Q: What surface of the target does the binder cover?

A: It covers a patch of helices and neighbouring loops on a type III pantothenate kinase from Adlercreutzia. The binder is a nanobody, and numbering runs sequentially along each chain. All structures and outcomes here are computed, and none has been confirmed by experiment.

Q: The target sequence is: MKMNFSDPTAVGADRVAEMVGAKSTYGAPALVIDLGTSTTFELLDEAGAFRGGIIAPGMKLGAQALARGAAQLAAVELRAPKSLLGRTTAEAMQAGIVMGEVARIDGLIDMIWADCGYTTPVVLVGQHAEAIAALMTHAVTVDQTLALRGLLELYAANTRR

The starting nanobody is: QVQLVESGGALVQPGGSLRLSCAASGFTFSSFGVRWYRQAPGKEREWVAGMRAFVGHKSYEDSVKGRFTISRDDARNTVYLQMNSLKPEDTAVYYCNVYRGGEYWGQGTQVTVSS

Co-folded model of the target and the binder:
Amino acid sequence: MKMNFSDPTAVGADRVAEMVGAKSTYGAPALVIDLGTSTTFELLDEAGAFRGGIIAPGMKLGAQALARGAAQLAAVELRAPKSLLGRTTAEAMQAGIVMGEVARIDGLIDMIWADCGYTTPVVLVGQHAEAIAALMTHAVTVDQTLALRGLLELYAANTRR
Amino acid sequence: QVQLVESGGALVQPGGSLRLSCAASGFTFSSFGVRWYRQAPGKEREWVAGMRAFVGHKSYEDSVKGRFTISRDDARNTVYLQMNSLKPEDTAVYYCNVYRGGEYWGQGTQVTVSS
């Protein structure tokens, strides 16, 4: 029997696929961080159950919000800044958006681990995952096919019944 | 061409100290997150410590907190791991690591803690 997948833009369906992929690939517990329109954190607990998550605005949304709020803003490249402190408005925005995301991800990993009482493998996915991983304190695994493997696992489980 | 070379591994007695070094060529450490890992015989490689790009924010695996310190000398393009109060369970090959479009590892340096 084939599963009927919901609209690809549905956030819940994407998160389920990622968690299934993470459980099958990395086991439990695991923390999945998705750098998309939103930056999302999803915790698979020690029992292999989805425990909840965190949703924050993604880097592109942050860049767009700054552009709307300041008439002088140009497009900002979402990549590692040349230096921490920018010498132009565009450089300062790039540094704030990118290094702010790095700091947020590192800090929220720490807070999640403190709250749940254990550490996890951390899996990072999304368009800018490699650039963010290169800057972070915490070790992460960049896994851009995670959701696809999760969907294949769900399909295989349905057809084997 | 990116290369990482670890050094400083030795045989030490329990309670001893050791400083590991990781020298980089082909890039500068200051612009990257830098990490130390270790791999004990028959075990998977595990993360030990990390340091964020540009700034001195550091994080440690629980079993080494208070005993190990990661640091960076940008002038020498070198990262260090100061290991104090060493225990037999710290015996492993130690690797430094950066992510730069992929994982980069050195060859590792052996630390053995034994009486």
């Amino acid at each position: 029997m084939k599963m009927n997948f919901s609209d690809p833009t549905a956030v819940g369906a994407d998160r389920v696929a990622e968690m299934v992929g993470a459980k099958s690939t990395y086991g439990a517990p695991a923390l999945v961080i998705d750098l998309g329109t939103s930056t999302t954190f999803e915790l698979l607990d020690e029992a292999g159950a989805f425990r909840g998550g965190i949703i924050a605005p993604g880097m592109k949304l942050g860049a767009q919000a700054l552009a709307r709020g300041a008439a002088q803003l140009a497009a900002v490249e979402l990549r590692a800044p040349k230096s921490l402190l920018g010498r132009t408005t565009a450089e300062a925005m790039q540094a704030g958006i990118v290094m702010g995301e790095v700091a947020r991800i590192d800090g929220l990993i720490d807070m999640i681990w403190a709250d749940c009482g254990y550490t996890t493998p951390v899996v990072l996915v999304g368009q800018h995952a490699e650039a963010i991983a290169a800057l972070m304190t915490h070790a992460v695994t960049v896994d851009q096919t995670l959701a696809l493997r999760g969907l294949l696992e769900l399909y295989a489980a349905n057809t084997r019944r | 061409q990116v290369q990482l070379v670890e050094s400083g591994g030795a045989l030490v007695q329990p309670g001893g100290s050791l400083r590991l070094s990781c020298a980089a060529s082909g890039f500068t450490f200051s612009s990257f997150g830098v990490r130390w890992y270790r791999q004990a015989p028959g075990k998977e490689r595990e993360w030990v410590a990390g340091m964020r790009a540009f700034v001195g924010h550091k994080s440690y695996e629980d079993s080494v907190k208070g005993r190990f310190t990661i640091s960076r000398d940008d002038a020498r393009n070198t990262v260090y791991l100061q290991m104090n109060s060493l225990k037999p369970e710290d015996t492993a090959v130690y690797y430094c690591n950066v992510y730069r479009g992929g994982e980069y590892w050195g060859q590792g340096t052996q630390v053995t803690v034994s009486s």

Edits are always in the nanobody. What happens with Arg52→Ala in CDR2, together with Lys58→Thr?

A: This variant is a better predicted binder and becomes the current lead. Arg52 forms a salt bridge with target Asp106 and lies against Met99, Val102 and Ala103, whereas Ala52 only grazes target residues 135 to 137. Position 58 brushes target Thr137 either way.

The nanobody's Trp47 and Ser59 gain hydrogen bonds to Thr137, His57 loses its own, and Tyr37 settles against target Ala139. Removing the long arginine may let the nanobody sit more snugly, though neither edit is tested alone.

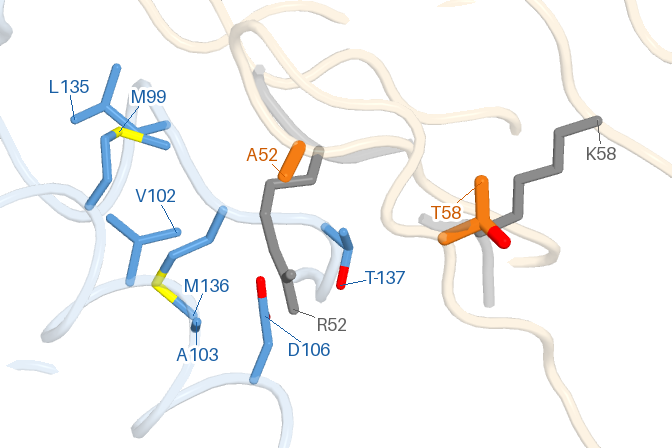
Arg52→Ala and Lys58→Thr near target Asp106 and Thr137, with old side chains gray, new ones orange and target residues blue. The close-ups each come from a single predicted structure, whose polar contacts are dashed; a bond that most other predictions lack is treated as absent in the text.

Q: How does Ser59→Arg in CDR2 fare?

A: It is a much poorer predicted binder than the current lead. Like serine, the arginine hydrogen-bonds to target Thr137, and it adds salt bridges to Asp106 and Asp110 and contact with His138. These favourable-looking contacts do not explain the drop.

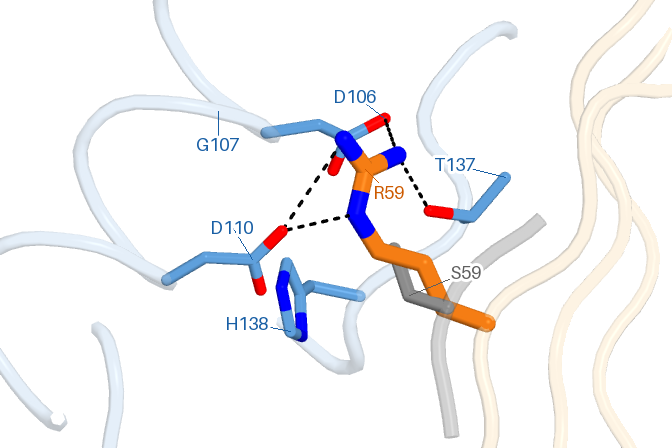
Ser59→Arg beside target Asp106, Asp110, Thr137 and His138.

Q: What about Gly50→Arg with Ser59→Ile, both in CDR2?

A: The pair makes a far poorer predicted binder, with no reliable placement on the target. Gly50 sits at the edge of target Thr137, where arginine may not fit, and isoleucine lacks the hydroxyl that Ser59 offers that residue. Either edit could be responsible.

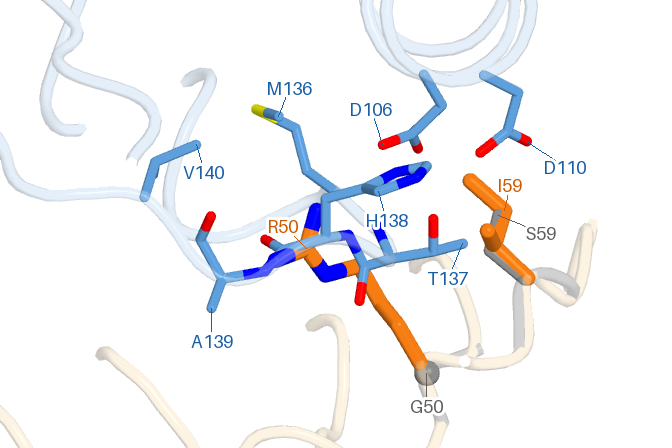
Gly50→Arg and Ser59→Ile, overlaid on the lead's pose near target Thr137 and His138.

Q: And Ala52→Ser with Thr58→Lys?

A: The result is a much poorer predicted binder whose position is uncertain. Lys58 restores the starting residue, while Ser52 adds a hydroxyl where alanine skims target Leu135, Met136 and Thr137. A polar group left without a partner could be costly there, but the two effects cannot be separated.

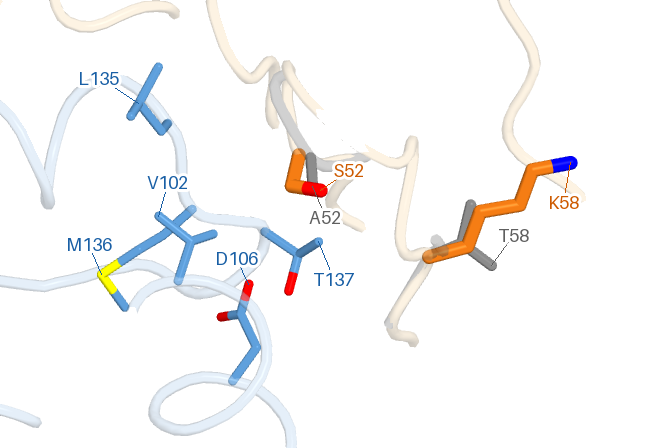
Ala52→Ser and Thr58→Lys, overlaid on the lead's pose near target Leu135, Met136 and Thr137.

Q: What does Gly101→Arg do in CDR3?

A: It yields a far poorer predicted binder, and no dependable complex emerges. Gly101 makes only glancing contact with target Glu130. Arginine might seem a good match for that acid, but the loop may need glycine's small size or its freedom to adopt unusual backbone angles.

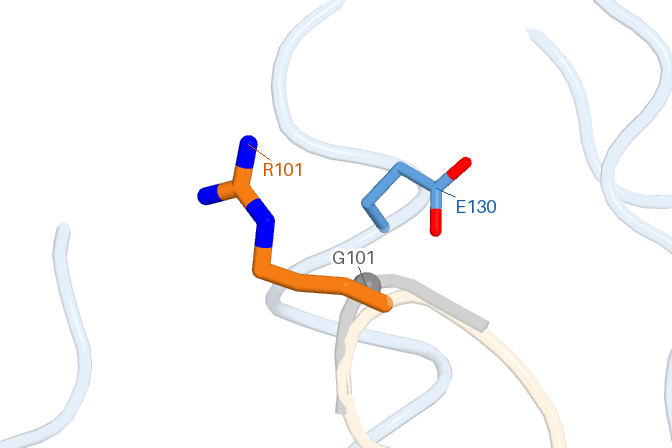
Gly101→Arg beside target Glu130.

Q: How about Thr58→Ile in CDR2 with Tyr99→Met in CDR3?

A: Together they give a much poorer predicted binder that lacks a trustworthy pose. The nanobody's Tyr99 hydrogen-bonds to target Glu130 and rests on Ala133, Ala134 and Val142. Methionine has neither the flat ring nor the hydroxyl. Since Thr58 has so little target contact, losing the tyrosine is the likelier cause.

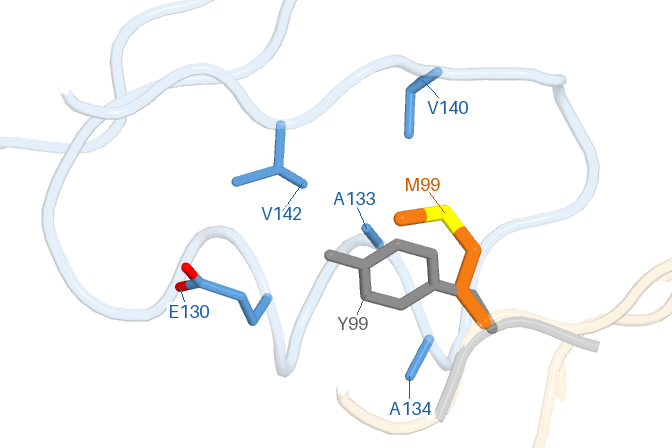
Tyr99→Met among target Glu130, Ala133, Ala134 and Val142.

Q: What comes of Gly33→Asp in CDR1 with Val55→Tyr in CDR2?

A: This is a far poorer predicted binder, with no convincing docked arrangement. Gly33 makes a backbone-to-backbone hydrogen bond with target Ala134, a close approach that aspartate could obstruct. Tyrosine is also much bulkier than Val55, which leans on target Leu84, so both edits are suspects.

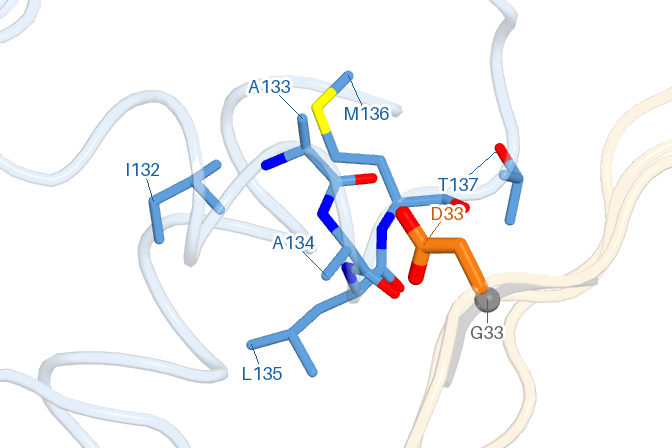
Gly33→Asp, overlaid on the lead's pose near target Ala133, Ala134 and Leu135.

Q: And Met51→Pro with Ala53→Val, both in CDR2?

A: They make a much poorer predicted binder, which cannot be placed with confidence. Met51 scarcely meets target Met136 and Thr137, while Ala53 rests on target Leu135 and hydrogen-bonds to its backbone. Proline restricts the chain and removes a backbone NH, so it may distort CDR2. Valine's share is unknown.

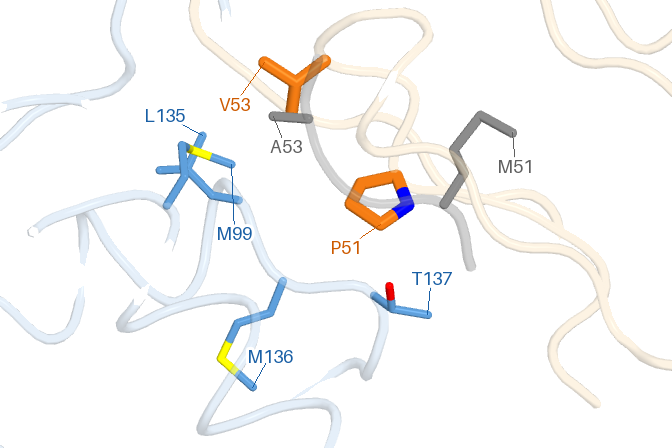
Met51→Pro and Ala53→Val near target Met99, Leu135, Met136 and Thr137.

Q: What happens with Phe29→Leu in CDR1 and Ala53→Ile in CDR2?

A: A better predicted binder results, and it takes over as the current lead. Position 29 has no consistent target contact before or after. Ile53 gives up alanine's backbone hydrogen bond but lies against both target Leu135 and Met99, nonpolar neighbours that suit it.

Nearby, the nanobody's Phe54 replaces Val55 against target Leu84, His57 gains a hydrogen bond to target Asp106, and Trp47 presses on target Thr137. Fuller hydrophobic packing is a plausible reason, although Leu29 could contribute indirectly. Isoleucine's fit also suggests that proline was the trouble in the previous variant.

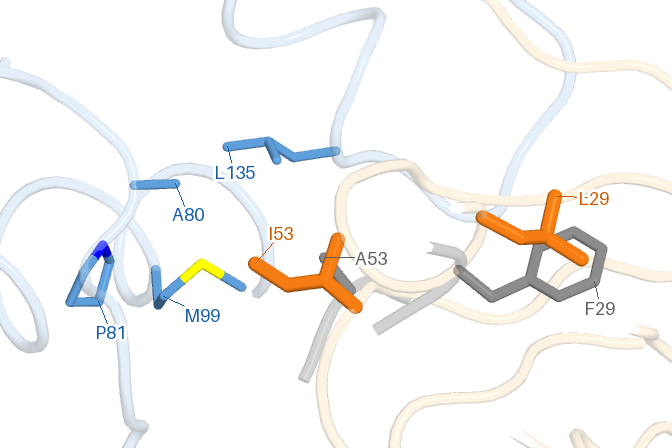
Ala53→Ile and Phe29→Leu, shown with target Ala80, Pro81, Met99 and Leu135.

Q: How does Thr58→Val with Ser59→Gln compare?

A: Against the new lead it is a far poorer predicted binder, and its pose is unresolved. Valine keeps threonine's shape at a position that hardly reaches the target. Glutamine can form hydrogen bonds, but may be too long to reproduce the one from Ser59 to target Thr137. Neither edit is isolated.

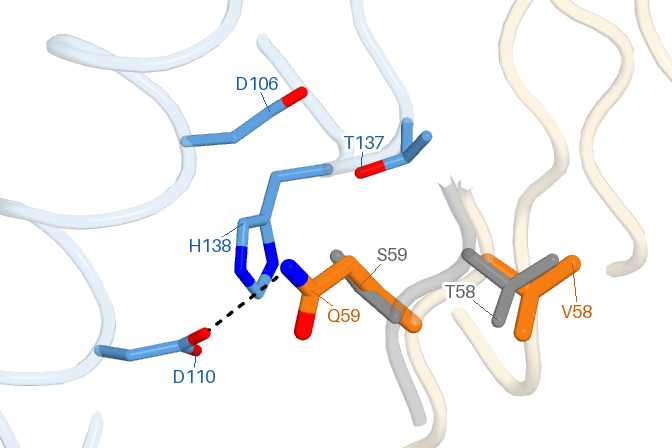
Ser59→Gln and Thr58→Val near target Asp106, Asp110, Thr137 and His138.

Q: What about Phe54→Gln with Tyr99→His?

A: That combination is a much poorer predicted binder, without a credible placement. Phe54 spreads across target Pro81, Lys82, Ser83, Leu84 and Met99, and polar glutamine is an unlikely substitute for its ring. Histidine is shorter than tyrosine and may fail to reach target Glu130. Either loss could matter.

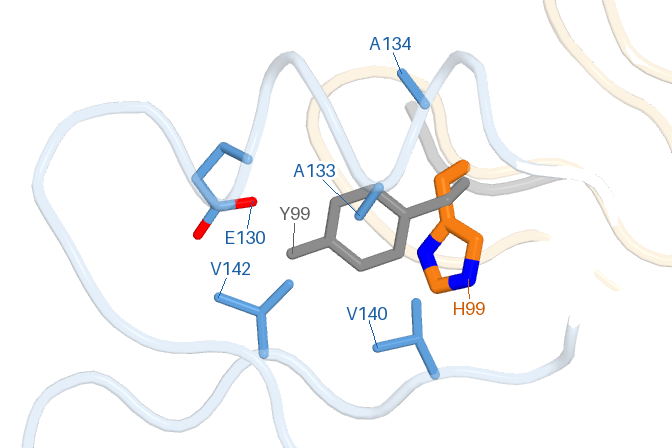
Tyr99→His, overlaid on the lead's pose near target Glu130, Ala133, Ala134 and Val142.

Q: And Ser59→Thr on its own?

A: It gives a poorer predicted binder. Threonine keeps the hydrogen bond to target Thr137 and adds packing against Thr137 and His138, but the nanobody's His57 stops packing against target Asp106. Even one extra methyl group may nudge the interface out of place, which fits the poor showing of every variant with a larger residue here.

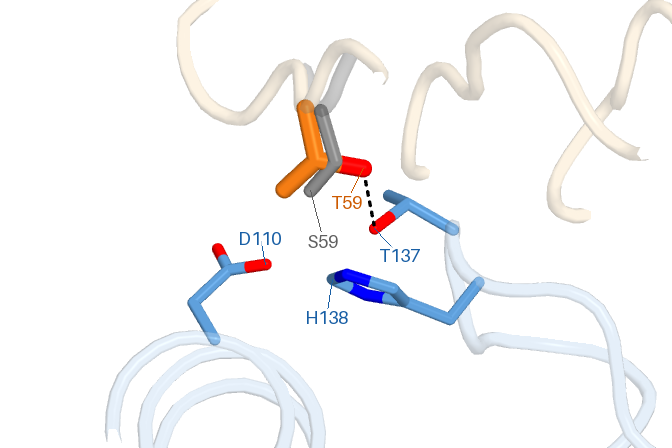
Ser59→Thr beside target Asp110, Thr137 and His138.

Q: What does Phe54→His do?

A: The variant is a far poorer predicted binder. Histidine keeps the contact with target Leu84 but loses Pro81, Lys82, Ser83 and Met99, and the nanobody's His57 again loses its packing on target Asp106. A smaller, more polar ring apparently cannot cover this patch as phenylalanine does.

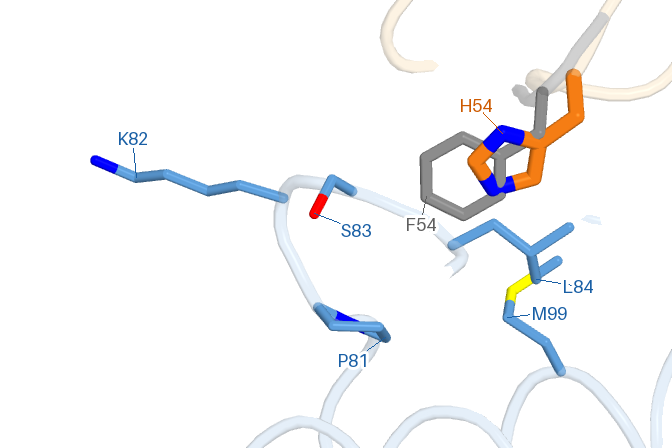
Phe54→His among target Pro81, Lys82, Ser83, Leu84 and Met99.

Q: How does Arg35→Met in CDR1 fare?

A: It leaves a much poorer predicted binder with no well-defined pose. Arg35 hydrogen-bonds to the backbone of target Ala133 and Met136 and lies against Thr137. Methionine is also long and flexible, but its side chain cannot donate hydrogen bonds, so arginine's polar tip probably anchors this stretch.

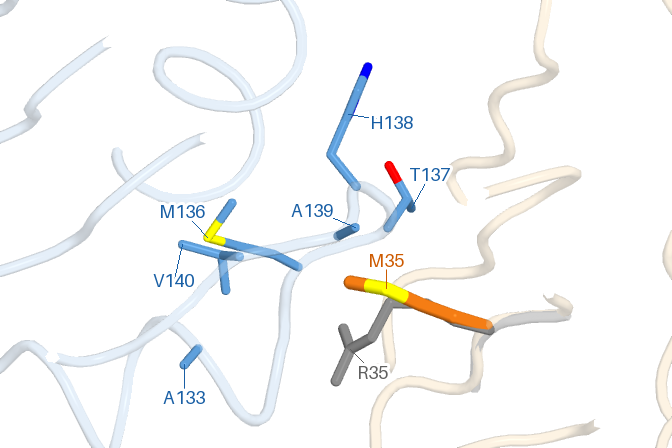
Arg35→Met, overlaid on the lead's pose near target Ala133, Met136 and Thr137.

Q: What about Gly33→Asn?

A: This too is a far poorer predicted binder, and its placement is unreliable. Asparagine is uncharged and is the only edit, yet the outcome resembles that of the variant containing Asp33. The likely problem is bulk, since the backbone hydrogen bond to target Ala134 may leave no room for a side chain.

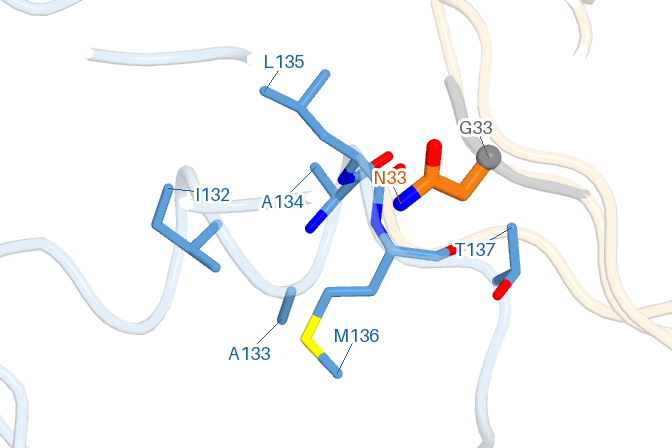
Gly33→Asn, overlaid on the lead's pose near target Ala133, Ala134 and Leu135.

Q: What comes of Glu103→Asp in CDR3?

A: It produces a better predicted binder, which becomes the current lead. Glu103 just grazes target Val140, and aspartate, with the same charge on a shorter side chain, makes no lasting target contact. The contacts offer no clear explanation for the gain.

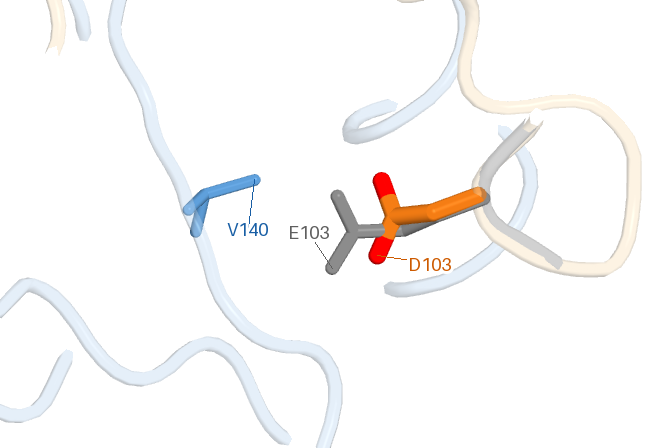
Glu103→Asp near target Val140.

Q: And Tyr99→Phe?

A: Phenylalanine makes it a much poorer predicted binder. The ring still rests on target Glu130, Ala133, Ala134 and Val142, but the hydrogen bond to Glu130 is gone, and the nanobody's Phe32 loses contact with Ala134. Because only a hydroxyl is removed, that bond appears central, in keeping with the variants carrying methionine or histidine here.

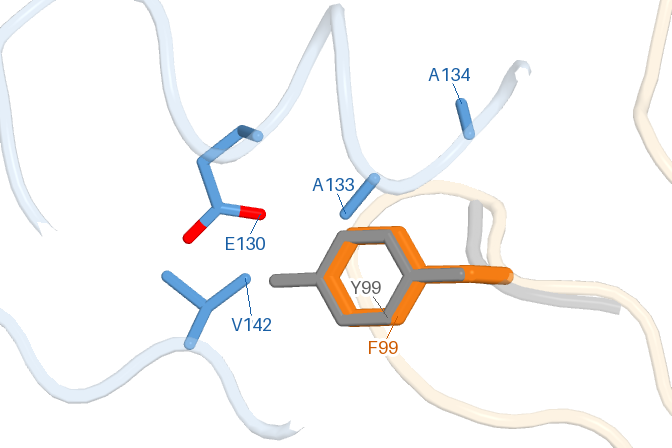
Tyr99→Phe among target Glu130, Ala133, Ala134 and Val142.

Q: Which design comes out best overall?

A: The best carries Phe29→Leu, Arg52→Ala, Ala53→Ile, Lys58→Thr and Glu103→Asp. It is a far better predicted binder than the starting nanobody, and its interface is modelled with confidence.

Its sequence is: QVQLVESGGALVQPGGSLRLSCAASGFTLSSFGVRWYRQAPGKEREWVAGMAIFVGHTSYEDSVKGRFTISRDDARNTVYLQMNSLKPEDTAVYYCNVYRGGDYWGQGTQVTVSS

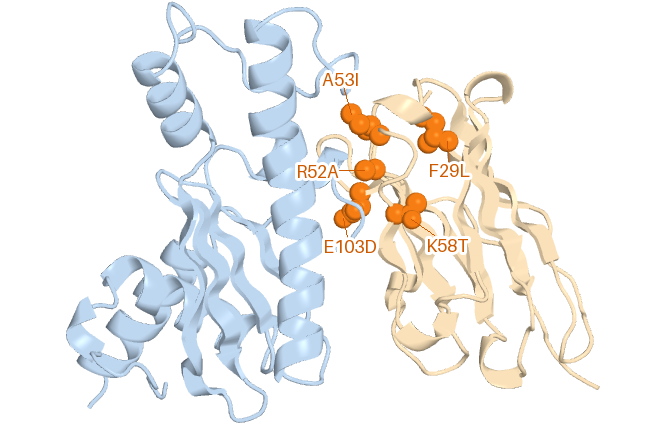
The final complex, with the target pale blue, the nanobody pale orange and side chains that differ from the start as orange spheres.

Q: What does this target want from a binder?

A: The predictions favor a close fit along target residues 130 to 142, where several hydrogen bonds go to the backbone. On the nanobody, that means glycine at 33 against Ala134, arginine at 35 to reach the backbone of Ala133, Met136 and His138, and tyrosine at 99 with its hydroxyl on Glu130. A small serine at 59 bonds to target Thr137, while framework Trp47 and Tyr37 cover the same target loop.

Alongside, they favor nonpolar side chains in CDR2: phenylalanine at 54 across target residues 81 to 84 and Met99, and probably isoleucine at 53 against target Met99 and Leu135. Alanine at 52 is also part of the best design, with His57 bonding to target Asp106.

They argue against enlarging nanobody positions 33, 59 or 101, making 54 polar, or removing the hydrogen-bonding groups at 35 and 99. Arginine placed near the target's acidic residues is no shortcut either, since even new salt bridges can accompany a much poorer predicted binder.